# Binding a FeoA-like domain: side chains at the interface

The surface covered here belongs to a bacterial ferrous iron transporter FeoA-like domain-containing protein. It spans an exposed β-strand, the helices beside it, and a neighboring strand and loop. The binder is a 64-residue miniprotein.

Target: MDPELSQLGKAEASGDDAQNAVPLTQLPTGRQARIVRVVHDHDGHWRKLSALGIVPGAIVVLQQRFPTYAMRVGMSTVAVDKQLAQLIWVTPL

Starting binder: STLERFINQSIWIIAQYKKDGEKNIPSSVKFLNSDGDEMTIDLGEVIKKYPDKIEEVLKILKAQ

Computed backbone of the complex, before any changes:
């Protein structure tokens, strides 16, 4: 069994982003970041995240940590629970 | 229950934007949780369909 945090998409991120990537749960509110990968979980949540614009290369601003993780992605606000937020790896800008 | 939870969380998200002085208040909020629930809440629909939730939304919108 691979670690809970899959590394499958890590090499696909832009060059330097992977070395500073953290889960979205560690990003301060108001901080801008670039998504470097989304973990491909066994339940397939990554597909729904992708459909919401949460994909490598996208720019996000974390706007709220409670009661859910809410981020601005493109022209949308997307709110996910902690388990899904841990799938979203970002490099703070 | 799930829908009402998402509506309440949407109101909370808007309140957080206003508390921070944020001018980019969303017209909608998209929710996805690890239980597989997903929802898009249109704030105009909240005003129309859920009047019991709307006083807090209107306070936020009027306060800019």
């Amino acid at each position: 069994m691979d670690p809970e945090l899959s590394q499958l998409g890590k090499a696909e991120a832009s060059g330097d982003d992977a070395q500073n990537a953290v889960p979205l749960t560690q990003l301060p509110t108001g901080r801008q970041a670039r998504i470097v990968r989304v973990v491909h979980d066994h339940d397939g949540h990554w597909r729904k995240l992708s459909a919401l614009g949460i994909v490598p290369g996208a720019i996000v601003v974390l706007q709220q940590r409670f009661p859910t993780y809410a981020m601005r992605v493109g022209m949308s606000t997307v709110a996910v629970d902690k388990q899904l937020a841990q799938l979203i790896w970002v490099t703070p800008l | 229950s799930t829908l009402e939870r998402f509506i309440n969380q949407s109101i909370w998200i808007i309140a957080q934007y206003k508390k921070d002085g944020e001018k980019n208040i969303p017209s909608s909020v998209k929710f996805l949780n690890s239980d597989g629930d997903e929802m898009t809440i249109d704030l105009g629909e909240v005003i129309k369909k859920y009047p019991d939730k709307i006083e807090e939304v209107l306070k936020i919108l009027k306060a800019q």

The binder's first strand pairs with target Thr77 and Ala79 through the backbones of Lys30 and Leu32. Binder Leu32 lies against target Lys48, Leu49 and Leu84, while binder Ser34 hydrogen bonds to target His45, Asp81 and Gln83. The binder's first helix covers the target from Gln63 to Ala70.

All structures and effects on binding are computed, and none is measured. Each design mutates the template, meaning the best binder so far, which is initially the starting sequence.

## 1. Glu38→Gly

Binding is examined for Glu38→Gly, and the prediction is a large loss relative to the template. Binder Glu38, on the second strand, rests against target Lys48. With glycine, the binder cannot be placed reliably on the target. Glycine removes a negative charge beside the lysine and favors strands poorly, and either could contribute.

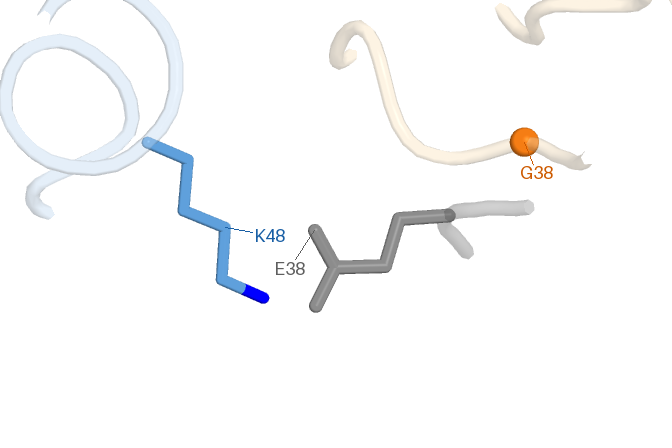
Glu38→Gly near target Lys48, laid onto the template's pose, with the old side chain in gray, the new in orange and target residues in blue. Dashes in these pictures mark polar contacts in a single prediction; some don't hold up in repeat predictions, and the text doesn't count them.

## 2. Phe31→Tyr

Versus the template, Phe31→Tyr is predicted to bind much worse. Binder Phe31 sits in the pairing strand and touches target Ala79. Tyrosine adds only a hydroxyl, yet no dependable complex emerges. The ring may occupy a space that cannot accommodate a polar group.

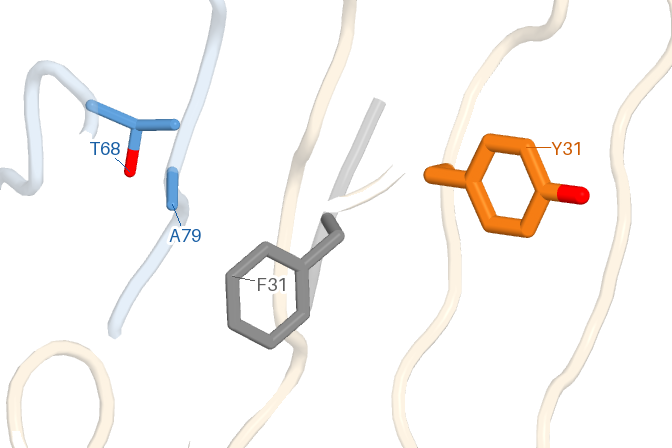
Phe31→Tyr with target Thr68 and Ala79.

## 3. Gln9→Glu and Glu38→Gly

For Gln9→Glu with Glu38→Gly, the predicted verdict is a severely impaired binder. Binder Gln9, in the first helix, meets target Pro67 and Thr68, but the mutant has no trustworthy pose. Glu38→Gly has this effect alone, so we learn only that Glu9 does not rescue it.

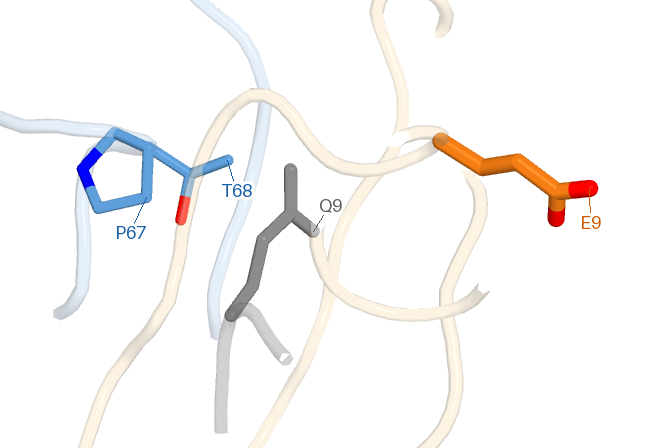
Gln9→Glu near target Pro67 and Thr68, laid onto the template's pose.

## 4. Gln16→Asn

Looking at Gln16→Asn, the computed verdict is strongly unfavorable. Binder Gln16 reaches from the first helix to target Gln64, and with asparagine the binding mode becomes uncertain. Asparagine keeps the amide but is shorter and less suited to helices, so reach or helix stability may be responsible.

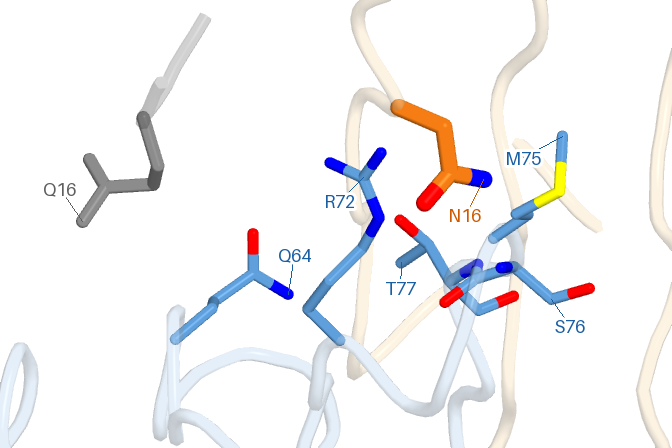
Gln16→Asn, laid onto the template's pose, with target Gln64, Arg72 and Met75 to Thr77.

## 5. Thr2→Val and Gln9→Glu

The predicted affinity of Thr2→Val with Gln9→Glu comes out far behind the template. Binder position 2, at the start of the first helix, has no lasting target contact with either residue. Glu9 keeps the contacts with target Pro67 and Thr68. Nearby, however, binder Trp12 loses both its contact with target Phe66 and its hydrogen bond to that residue's backbone. This suggests a disturbed helix, though neither mutation can be singled out.

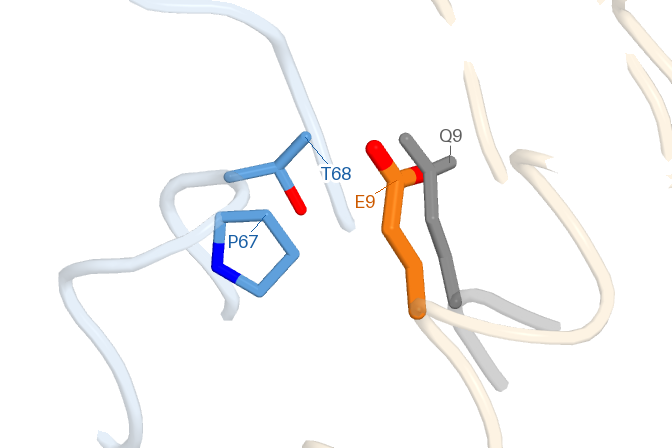
Gln9→Glu with target Pro67 and Thr68.

## 6. Trp12→Val and Leu32→Trp

Trp12→Val with Leu32→Trp gives a large predicted loss of binding. In the template, binder Trp12 covers target Phe66 and Pro67, and binder Leu32 fits among target Lys48, Leu49 and Leu84. The mutant finds no convincing position on the target. Valine offers much less surface at one site, while tryptophan may overfill the other.

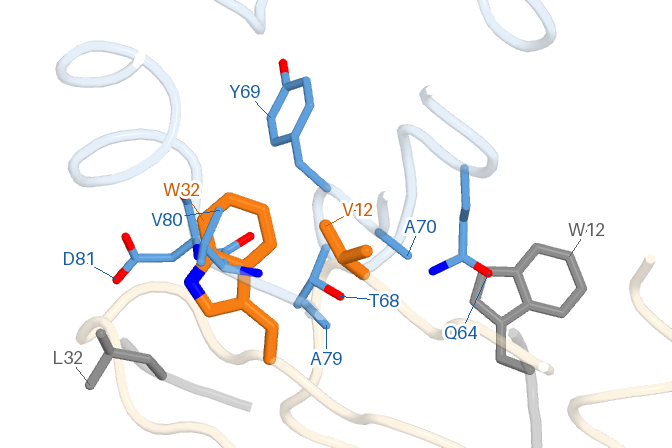
Leu32→Trp and Trp12→Val, laid onto the template's pose, with target Gln64, Thr68 to Ala70 and Ala79 to Asp81.

## 7. Glu38→Gln

Versus the template, Glu38→Gln is expected to bind far worse. Once again the binder cannot be docked with assurance. Glutamine nearly matches glutamate in size and shape, so this is a cleaner test than glycine. The likely inference is that the negative charge beside target Lys48 matters.

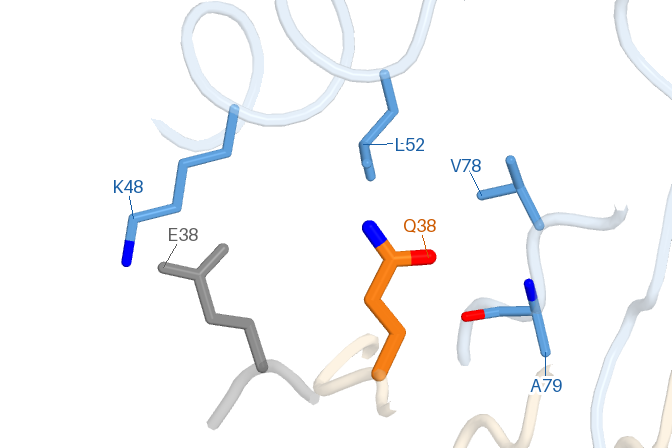
Glu38→Gln, laid onto the template's pose, with target Lys48, Leu52, Val78 and Ala79.

## 8. Val29→Ile and Glu38→Trp

For Val29→Ile with Glu38→Trp, the modelled verdict is a badly impaired binder. Binder Val29, in the pairing strand, touches target Thr77, and isoleucine enlarges it modestly. Tryptophan replaces the acid beside target Lys48. No reliable pose results, which agrees with the other neutral replacements of Glu38, although Ile29 may share responsibility. The starting sequence remains the template.

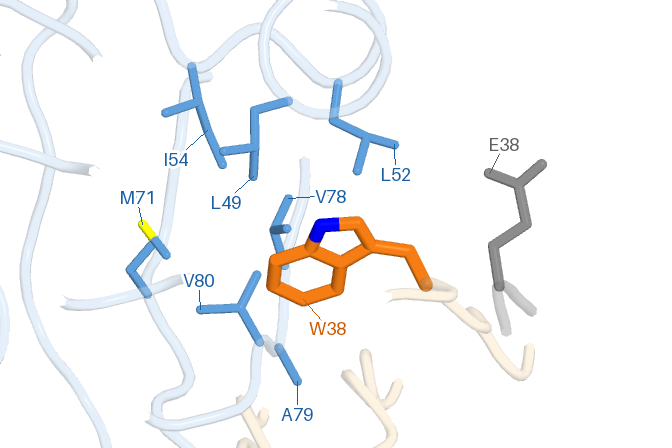
Glu38→Trp, laid onto the template's pose, with target Leu49, Leu52, Ile54, Met71 and Val78 to Val80.

## 9. Ser27→Pro

Looking at Ser27→Pro, the predicted verdict is strongly favorable. Binder position 27 lies in the loop leading into the pairing strand, and neither residue makes a sustained target contact. Elsewhere, binder Trp12 gives up its hydrogen bond to the backbone of target Phe66 and gains a backbone hydrogen bond with target Gln64.

That exchange does not readily explain so large an effect. Proline restricts backbone rotation, so it may hold the loop in a shape that presents the strand well. This design becomes the template.

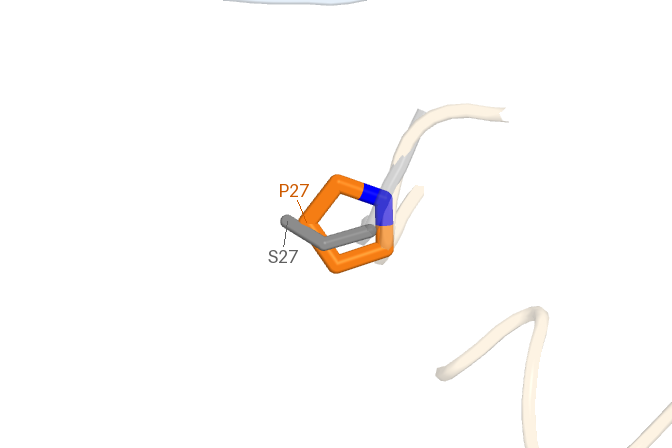
Ser27→Pro, with no target residue near enough to show.

## 10. Gln9→Glu and Tyr17→Leu

The computed affinity of Gln9→Glu with Tyr17→Leu comes out ahead of the template. Binder Glu9 still meets target Pro67 and Thr68. Further along the helix, Tyr17 touches target Gln63 and Arg72 and hydrogen bonds to target Arg72 and Thr77, whereas Leu17 keeps only the Gln63 contact. The backbone hydrogen bond with target Gln64 passes from binder Trp12 to Ile13.

Giving up hydrogen bonds need not be costly, and the smaller, helix-favoring leucine may let the helix settle better. Neither mutation is tested alone, so the credit is joint. Both enter the template, alongside Pro27.

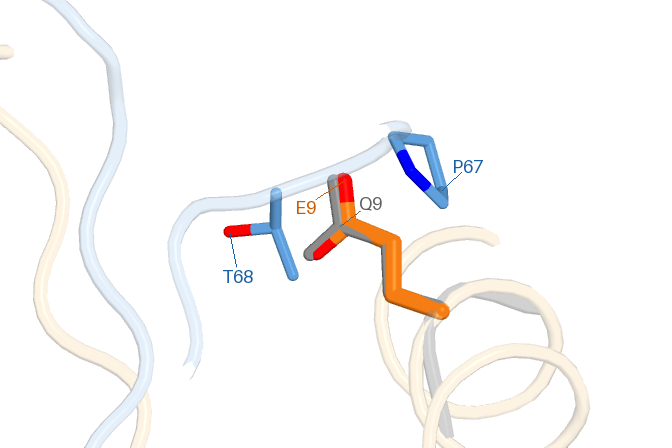
Gln9→Glu beside target Pro67 and Thr68.

## 11. Val29→Ile and Lys30→Glu

Binding is examined for Val29→Ile with Lys30→Glu, and a loss is predicted. Binder Ile29 still touches target Thr77, and Glu30 retains both the strand pairing and the contact with target Leu52. In the helix, binder Leu17 leaves target Gln63 and Ile13 loses its hydrogen bond to target Gln64, although Ile13 and Gln16 now rest against that glutamine. Added bulk or reversed charge may shift the binder, but the contacts do not distinguish these causes.

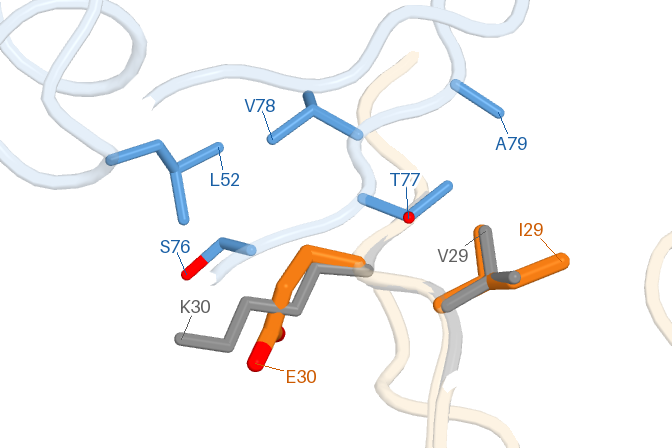
Lys30→Glu and Val29→Ile with target Leu52 and Ser76 to Ala79.

## 12. Asn33→Asp

Versus the template, Asn33→Asp is predicted to bind about equally well. Binder Asn33, in the pairing strand, touches target Asp81 and hydrogen bonds to its backbone. Aspartate keeps the contact but loses the bond and brings like charges together. Binder Ser34 also loses its bond to target Gln83, while binder Gln16 gains contact with target Gln64. The apparent penalties have little net effect, perhaps because water screens the charges. The template is unchanged.

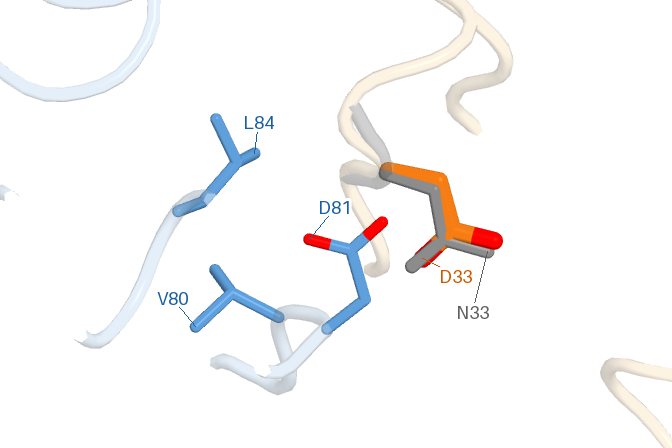
Asn33→Asp with target Val80, Asp81 and Leu84.

## 13. Trp12→Ile and Lys30→Trp

For Trp12→Ile with Lys30→Trp, the predicted verdict is an impaired binder. Binder Ile12 reaches target Pro67 but no longer Phe66. Binder Trp30 preserves the strand pairing and touches target Leu52, but binder Leu32 loses its own contact with that leucine. Binder Glu9 also parts from target Thr68, and binder Ile13 loses its bond to target Gln64. Reduced aromatic coverage and crowding around Leu52 are both plausible causes.

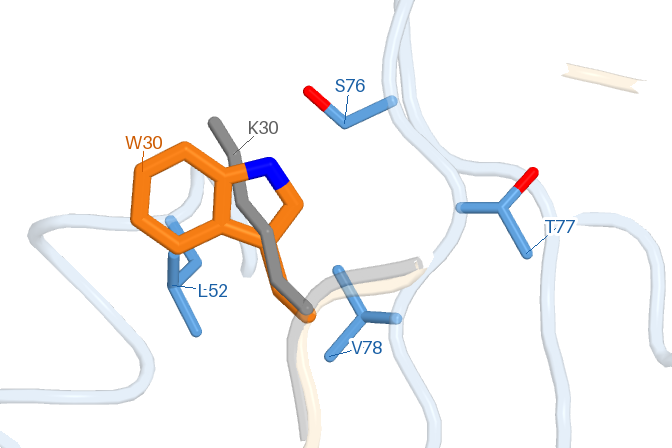
Lys30→Trp with target Leu52 and Ser76 to Val78.

## 14. Asp35→Asn

Looking at Asp35→Asn, the computed verdict is neutral. Binder position 35, in the loop after the pairing strand, only grazes target Asp81 with either residue. The one new contact is between binder Gln16 and target Gln64. Charge at this peripheral position seems to matter little, and the template keeps Asp35.

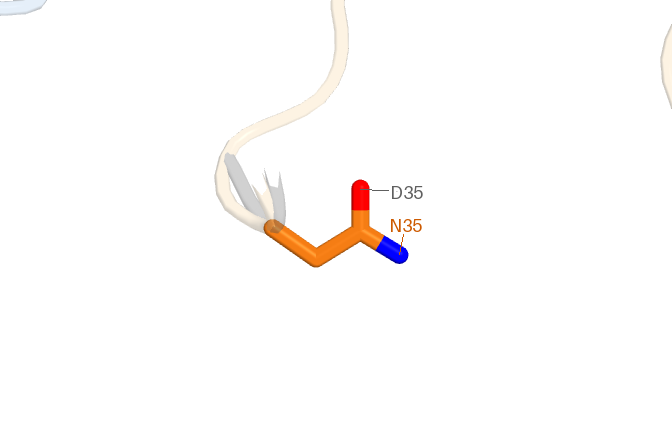
Asp35→Asn, with no target residue close enough to draw.

## 15. Val29→Ser and Asn33→Tyr

The predicted affinity of Val29→Ser with Asn33→Tyr falls far behind the template. Binder Ser29 scarcely reaches target Thr77, and binder Pro26 loses that contact too. Binder Tyr33 lies against target Val80 and Asp81 but lacks asparagine's hydrogen bond. In the helix, Ile13 trades its bond to target Gln64 for contact with Thr77, and Gln16 meets Gln64.

Asp33 loses the same bond as Tyr33 at little predicted cost. Weaker packing at position 29 or added bulk at 33 is therefore a likelier explanation.

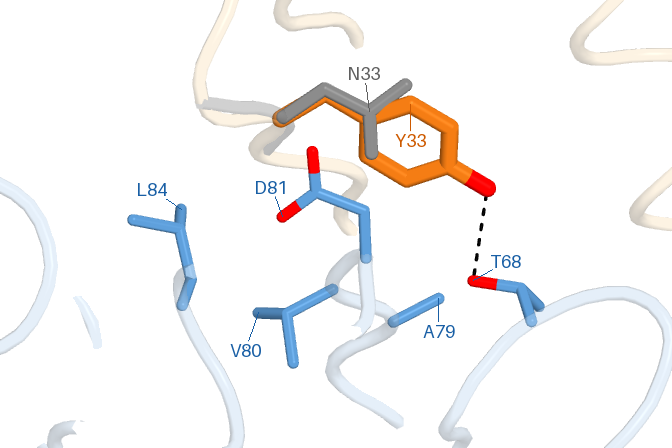
Asn33→Tyr with target Thr68, Ala79 to Asp81 and Leu84.

## 16. Trp12→Gln and Ser34→Asn

Trp12→Gln with Ser34→Asn gives a predicted loss of binding. Binder Gln12 keeps target Pro67 but loses Phe66, as isoleucine does. Binder Asn34 retains its backbone bonds to target His45 and Asp81, but lacks the serine side chain's bonds to Asp81 and Gln83. Binder Leu17 leaves target Gln63, and Ile13 loses its bond to target Gln64.

New contacts from binder Ile13 and Gln16 to target Gln64, and a backbone bond from binder Gly36 to target Lys48, apparently do not compensate. Either mutation could account for the decline.

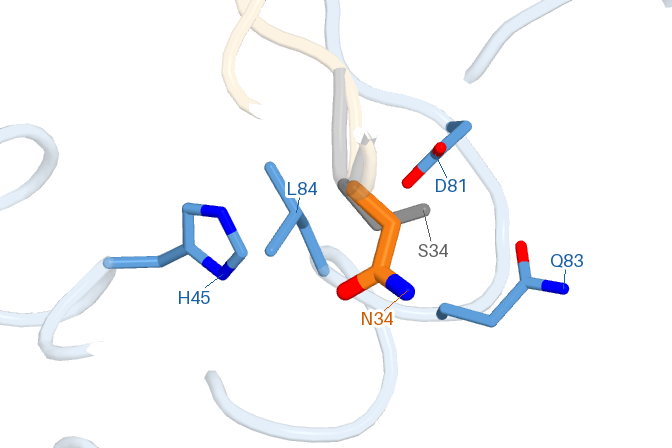
Ser34→Asn with target His45, Asp81, Gln83 and Leu84.

## 17. Pro26→Tyr

Versus the template, Pro26→Tyr is expected to bind worse. Binder Pro26, in the loop before the pairing strand, sits against target Thr77, whereas tyrosine leans on target Arg72. The backbone bond with target Gln64 moves from binder Ile13 to Trp12. The new contact probably fails to repay the loss of proline's rigidity and close fit.

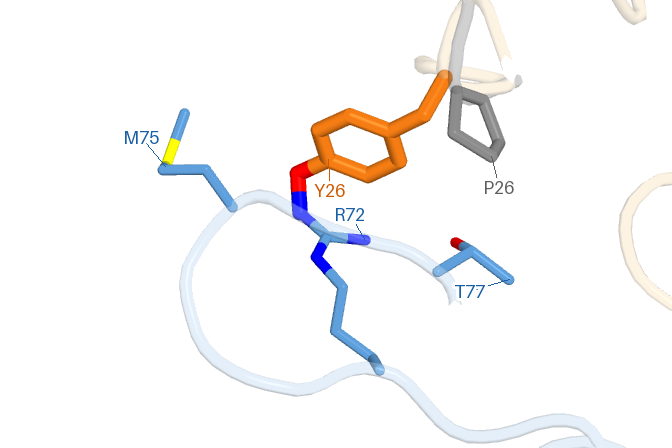
Pro26→Tyr with target Arg72, Met75 and Thr77.

## 18. Glu9→Arg

For Glu9→Arg, the predicted verdict is an essentially equivalent binder. Binder Arg9 touches target Pro67 and Thr68 just as glutamate does. The backbone bond with target Gln64 shifts from binder Ile13 to Trp12, and binder Gln16 gains contact with Gln64. Tolerance of a charge reversal suggests that position 9 contributes mainly through packing. The template keeps Glu9.

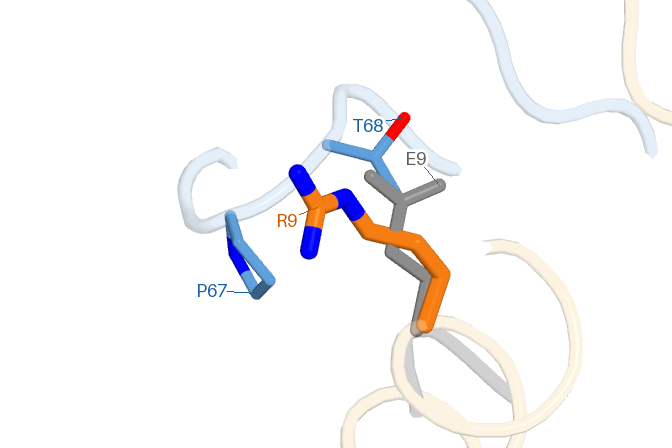
Glu9→Arg with target Pro67 and Thr68.

## What this target wants from a binder

The best binder is design 10, which carries Gln9→Glu, Tyr17→Leu and Ser27→Pro. It has a confidently modelled interface and is predicted to bind far better than the starting sequence.

Final binder: STLERFINESIWIIAQLKKDGEKNIPPSVKFLNSDGDEMTIDLGEVIKKYPDKIEEVLKILKAQ

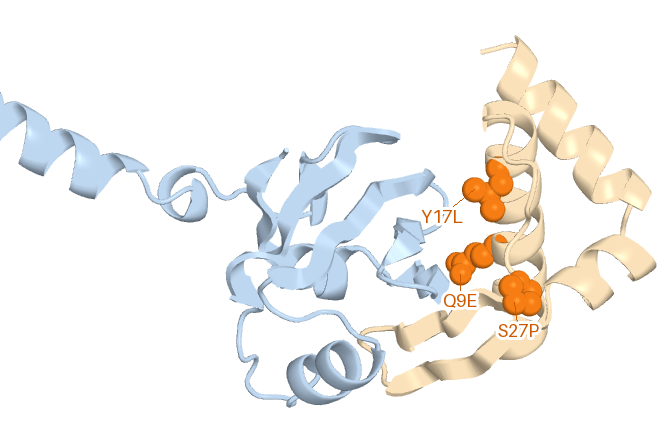
The final complex, with the target in pale blue, the binder in pale orange and side chains that differ from the start as orange spheres.

The predictions favor a strand paired with target Thr77 and Ala79, preceded by prolines at binder positions 26 and 27. Along this strand they favor phenylalanine over tyrosine at 31. They also support keeping Val29 against target Thr77, Leu32 among target Lys48, Leu49, Leu52 and Leu84, and the small hydroxyl of Ser34 near target Asp81 and Gln83, although these three are only changed alongside other mutations.

An acid at binder position 38 is favored, and in the final model Glu38 forms a salt bridge with target Lys48. In the helix, the predictions favor a large aromatic at 12 over target Phe66 and Pro67, again on evidence from paired mutations. They prefer glutamine to asparagine at 16 and accommodate leucine at 17 beside target Gln63.

Charge is negotiable at binder positions 9, 33 and 35. The predictions argue against neutralizing Glu38, replacing the loop's Pro26 with a bulky ring, shrinking Trp12 or crowding the pairing strand with large side chains.